The surface this binder covered lay on an LVIVD repeat-containing protein from Bacteroidota, possibly a single domain of it. It consisted of several strands and their neighbouring loops, mostly toward the C-terminal end of the chain.

The target's sequence: MVDGQYAYVTLRTGTMCANGQNLLEVIDISSIENPYLVKSYPMFNPHGLGVDGNLLFICDGAAGLKIYDKTDPMAIITNQIAHYPDFDTYDVIPLNGVLMLVGPGGIYQYDYSDPSNIVQISHIPIIEE

The starting design, a 66-residue minibinder with three helices: QRREEFRRVAGILWRANDGPLSDEEIAELQDFIRRRAKEDGISIREAKRELLRFIAENGEPFALAQ

Modelled complex:
Amino acid sequence: MVDGQYAYVTLRTGTMCANGQNLLEVIDISSIENPYLVKSYPMFNPHGLGVDGNLLFICDGAAGLKIYDKTDPMAIITNQIAHYPDFDTYDVIPLNGVLMLVGPGGIYQYDYSDPSNIVQISHIPIIEE
Amino acid sequence: QRREEFRRVAGILWRANDGPLSDEEIAELQDFIRRRAKEDGISIREAKRELLRFIAENGEPFALAQ
């Protein structure tokens, strides 16, 4: 996920590039011809992520949904805004005040105007078989 | 056309900015996802992800206002 001069990438064990690690990586792309890794953070089992302004949303597998302040990309993990450990989702898109989450239980929509206390708007149950 | 169906369903999801979706809107989304999976020969999970990818790529709150 690209946001300004940084790209945010999740790596998960079992993927070709993960080398057995579960990570959030921050990449400096201010020169798109010469990107370089700036910081790696340990994660539990990260899947999809989304960004909106200074907010970073990560679906971290069985650890749930994590929301961070990414204003300082060198201090993301220490600036966790919220952790929703019971969320079972693998994709997340924050758009204009509505957080869209996808998981085995369907599509969920939350109001994230207060990221420390997100409020469900809708749940569209669509079961995976 | 397939793209037109994706835009219609994305529009339904965007109405969550105005409050919870109705039971009819939820049923329409469920039917769309099930039809995509069947017609495209993909899993329900893949169909849900395809819809979210479309929404992410099209950035719709400002586009729908026009």

All the structures and binding effects here were computed, and none was measured at the bench. Each variant was built on the current lead and compared with it, and mutations always refer to the binder.

We begin with L21I+I33L, which sharply decreased predicted affinity. In a binder loop, Leu21 had rested against target Ser122 and Ile124, with a backbone hydrogen bond to the serine. Isoleucine kept only Ile124, perhaps because branching near the backbone disturbed the loop. Binder Pro20 and Ile26 also lost their packing, while position 33 still met target Ile126.

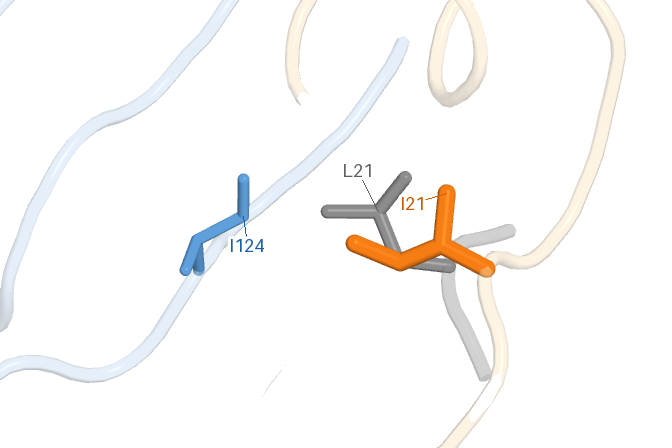
L21I beside target Ile124, with the old binder laid onto the new pose: old side chain gray, new one orange, target blue. Dashes in these pictures mark polar contacts in a single prediction; a bond that most other predictions lack is treated as absent in the text.

A16L+R45L brought a large decrease in predicted affinity. Leu16, in helix 1, gained packing against target Asn96 and Val98. In helix 3, Leu45 kept target Tyr90 but traded arginine's packing on Glu128 for a backbone hydrogen bond. Binder Lys48 and Arg49 lost packing too, suggesting a wider loosening of that helix.

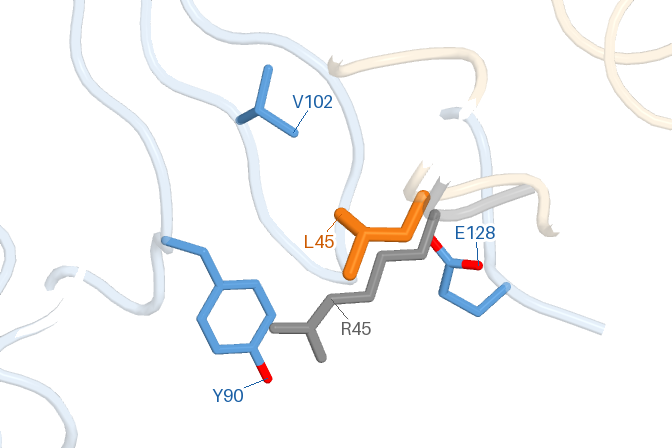
R45L with target Tyr90, Val102 and Glu128.

With G19L+L52V, predicted affinity decreased. Val52 actually reached further across the target's hydrophobic strands, adding Met100 and Ile107 to Ile93 and Val102. But Leu19 found no stable partner, and binder Pro20 and Leu21 let go of target Ile121 and Ser122. The loop may have needed glycine's flexibility.

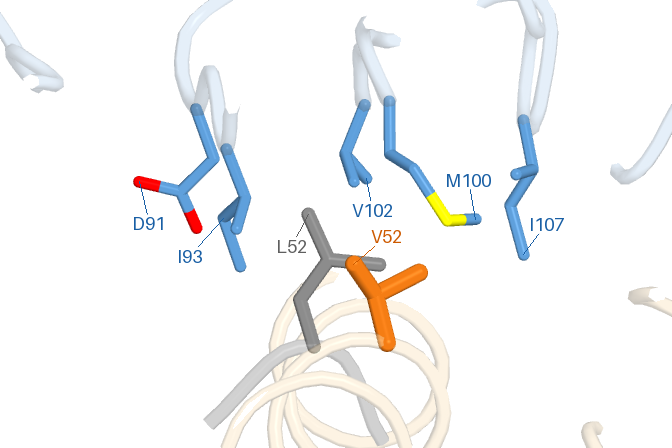
L52V among target Asp91, Ile93, Met100, Val102 and Ile107.

Predicted affinity decreased steeply for L21W+R45H. Leu21 had held target Ser122 and Ile124, and Arg45 had lain against Tyr90 and Glu128. The variant could not be placed reliably, so we have no new contacts to explain the result.

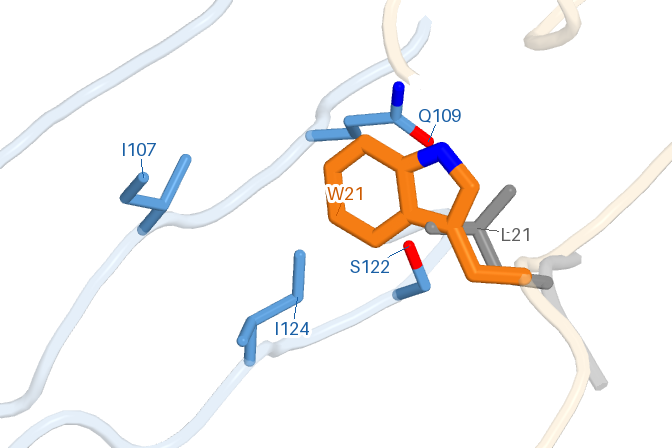
L21W near target Ile107, Gln109, Ser122 and Ile124.

I44N+R49K left predicted affinity essentially unchanged. In helix 3, Asn44 exchanged packing on target Glu128 for contact with Ile126 and hydrogen bonds to Glu129 and the Ile127 backbone. Lys49 stayed against Tyr90 and Asp91 but lacked arginine's salt bridge to the aspartate. Gains and losses may have cancelled, and the starting design remained the current lead.

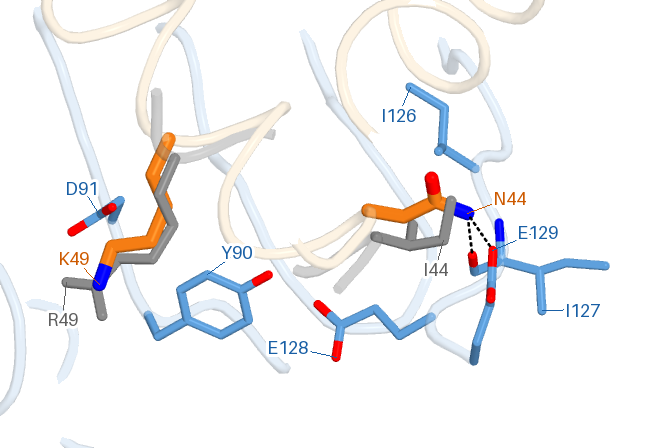
I44N and R49K with target Tyr90, Asp91 and Ile126 through Glu129.

For N17S+L29V+A65L, predicted affinity increased. Val29, in helix 2, met target Ile124 just as leucine had. Ser17 only grazed Val98, and Leu65, near the binder's end, had no consistent partner. The contacts did not explain the gain, but all three mutations were carried forward as the current lead.

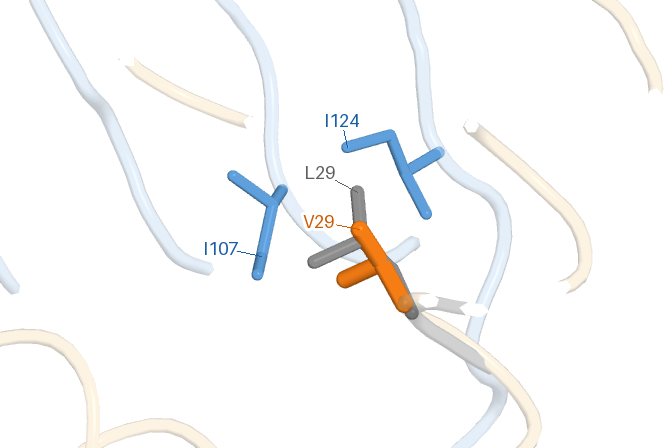
L29V beside target Ile107 and Ile124.

P20Y+E60S decreased predicted affinity. Tyr20 merely brushed target Ile121, much as proline had, and Ser60, in another loop, brushed Leu95. Elsewhere, binder Leu21 lost its hydrogen bond to Ser122, and Arg45 lost the salt bridge it made to Glu128 in the current lead. Proline's rigidity may have helped position Leu21.

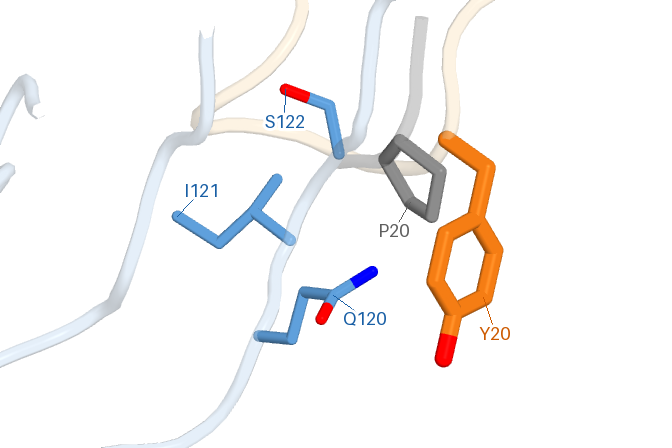
P20Y near target Gln120, Ile121 and Ser122.

A large decrease in predicted affinity followed L13R+V29I+R45F. In helix 1, Leu13 had packed against target Met100 and made a backbone hydrogen bond to Gln109. Arginine kept neither, plausibly because a charge suited that greasy spot poorly. Ile29 still met Ile124, and Phe45 kept Tyr90 and Glu128 but could form no salt bridge.

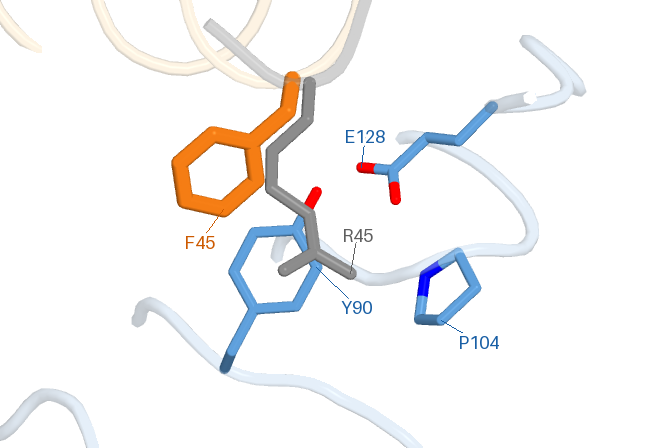
R45F with target Tyr90, Pro104 and Glu128.

S17M+R49W+G59W also decreased predicted affinity, although the larger side chains found partners: Met17 on target Val98, Trp49 on Asp91 and Ile93, and Trp59 on Leu95. Position 49 gave up Tyr90 and its salt bridge to Asp91, and binder Arg45 came away from Glu128. The added packing apparently did not repay those losses.

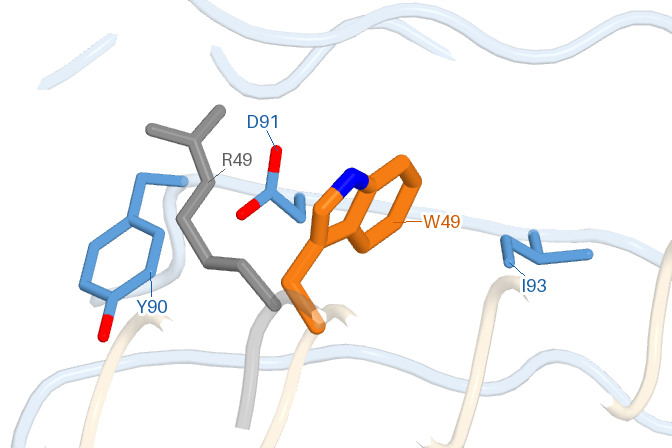
R49W beside target Tyr90, Asp91 and Ile93.

Predicted affinity held about level with I44K+R45Y, so the current lead stayed. Tyr45 lay against target Tyr90 and Glu128 without arginine's salt bridge, while Lys44 moved from Glu128 to Ile126 and paired with Glu129. Arginine was therefore replaceable at position 45, at least when a neighbour supplied another charge pair with the acidic tail.

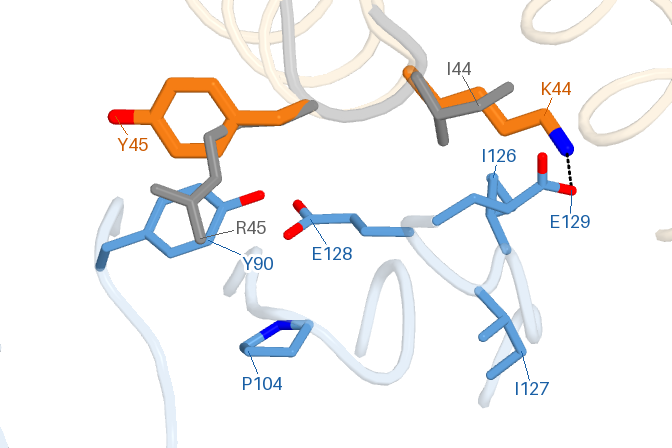
R45Y and I44K with target Tyr90, Pro104 and Ile126 through Glu129.

W14Y+K48N+L51F produced a steep decrease in predicted affinity. Lys48 had stretched from helix 3 across target Val102, Gly106, Ile126 and Glu128, hydrogen-bonding to the backbones of Gly103 and Ile126 and forming a salt bridge with Glu128. The short, neutral asparagine retained only Val102, making it the likeliest cause. Tyr14 also loosened from Leu95, and Phe51 had no lasting contact.

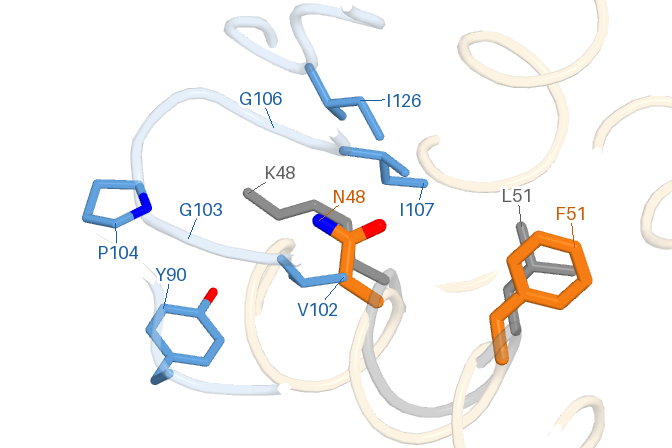
K48N and L51F with target Tyr90, Val102, Gly103, Pro104, Gly106, Ile107 and Ile126.

With W14N+Q30M, predicted affinity increased. In helix 2, Gln30 had offered a hydrogen bond to the backbone of target Pro125. Methionine instead lay along Ile124, Pro125 and Ile126, a nonpolar stretch suited to its flexible, oily side chain, and binder Arg34 and Ile44 joined it on Ile126. Asn14 largely gave up tryptophan's contact with Leu95. Met30 was the more obvious contributor, though it was not tested alone, and both mutations entered the current lead.

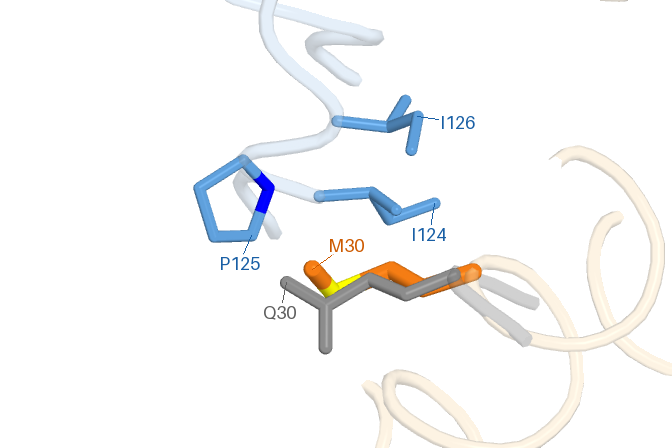
Q30M along target Ile124, Pro125 and Ile126.

F6L+F32T+K48M decreased predicted affinity by a wide margin. Met48 preserved packing on target Val102, Gly106, Ile107 and Ile126, but lost lysine's backbone hydrogen bonds and all contact with Glu128. Positions 6 and 32 had no regular target contact before or after, though removing their rings could have unsettled the binder's fold.

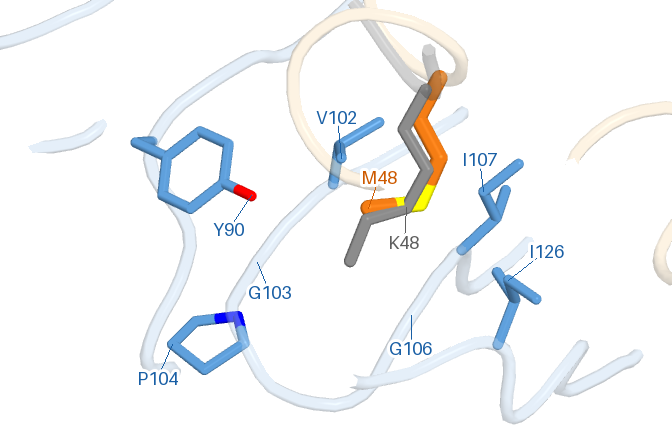
K48M with target Tyr90, Val102, Gly103, Pro104, Gly106, Ile107 and Ile126.

Predicted affinity decreased heavily for M30Q+K48M. Met48 again packed without lysine's polar bonds. Gln30 recovered its hydrogen bond to target Pro125 but surrendered the packing from Ile124 to Ile126. The binder shifted on the target, and its Arg34 left Ile126.

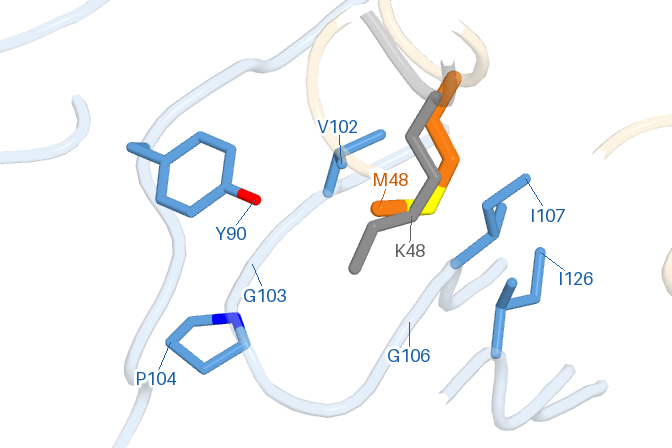
K48M amid target Tyr90, Val102, Gly103, Pro104, Gly106, Ile107 and Ile126.

K48M+F62L decreased predicted affinity as well, though less severely. Position 62, in a loop, lost only a faint touch on target Met1. Met48 kept Val102, Ile107 and Ile126, but no hydrogen bonds or salt bridge. Every variant lacking Lys48 had fared worse, which suggested that its charged tip mattered beyond its packing.

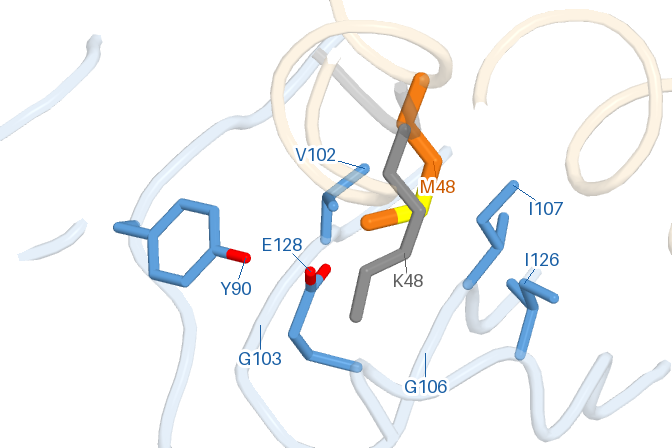
K48M with target Tyr90, Val102, Gly103, Gly106, Ile107, Ile126 and Glu128.

M30Y+I55M gave a large decrease in predicted affinity. Met30 had covered target Ile124 through Ile126, and Ile55, in helix 3, had rested on Met100. No trustworthy pose emerged, so we cannot tell which mutation was responsible.

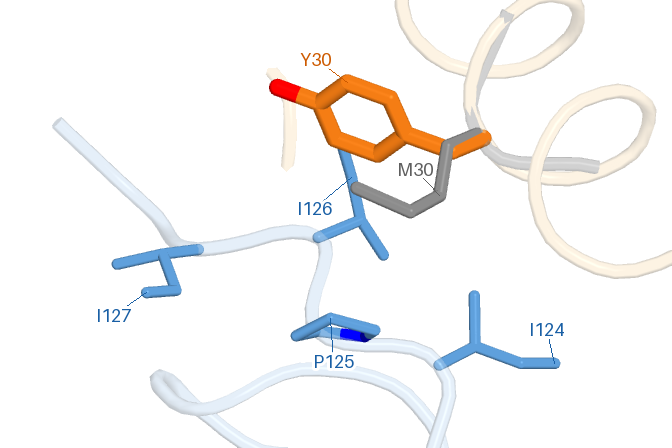
M30Y near target Ile124 through Ile127, with the variant laid onto the earlier design's pose.

The best design overall thus carried W14N+N17S+L29V+Q30M+A65L. Its predicted affinity was far above that of the start, and its interface was modelled with confidence, with Leu65 now resting on target Tyr8.

Its sequence: QRREEFRRVAGILNRASDGPLSDEEIAEVMDFIRRRAKEDGISIREAKRELLRFIAENGEPFALLQ

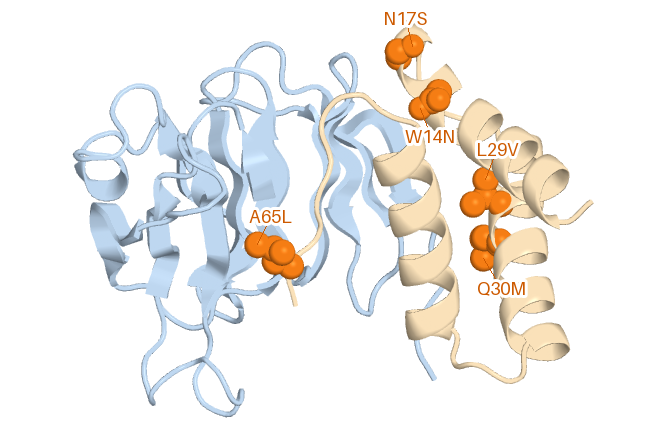
The whole final complex, target pale blue and binder pale orange, with side chains that differ from the start as orange spheres.

So what did this target want from a binder? With the caution that mutations always came in groups, the predictions favored nonpolar side chains over its hydrophobic patches: binder Leu13, Leu52 and Ile55 around target Met100, and Leu21, Ile26, Val29, Met30 and Ile33 along Ile124 to Ile126. They favored lysine at binder position 48, long enough to pack and charged to reach backbone groups and Glu128. They also favored keeping the binder's Gly19, Pro20 and Leu21 loop, with its backbone bond to target Ser122.

Binder positions 44, 45 and 49 accepted some substitutions, in variants that kept positive charge facing the target's acidic residues. The changes to avoid, by these predictions, were a neutral residue at 48, a charge at 13, a reshaped loop at 19 to 21, and added bulk that came at the expense of existing polar bonds.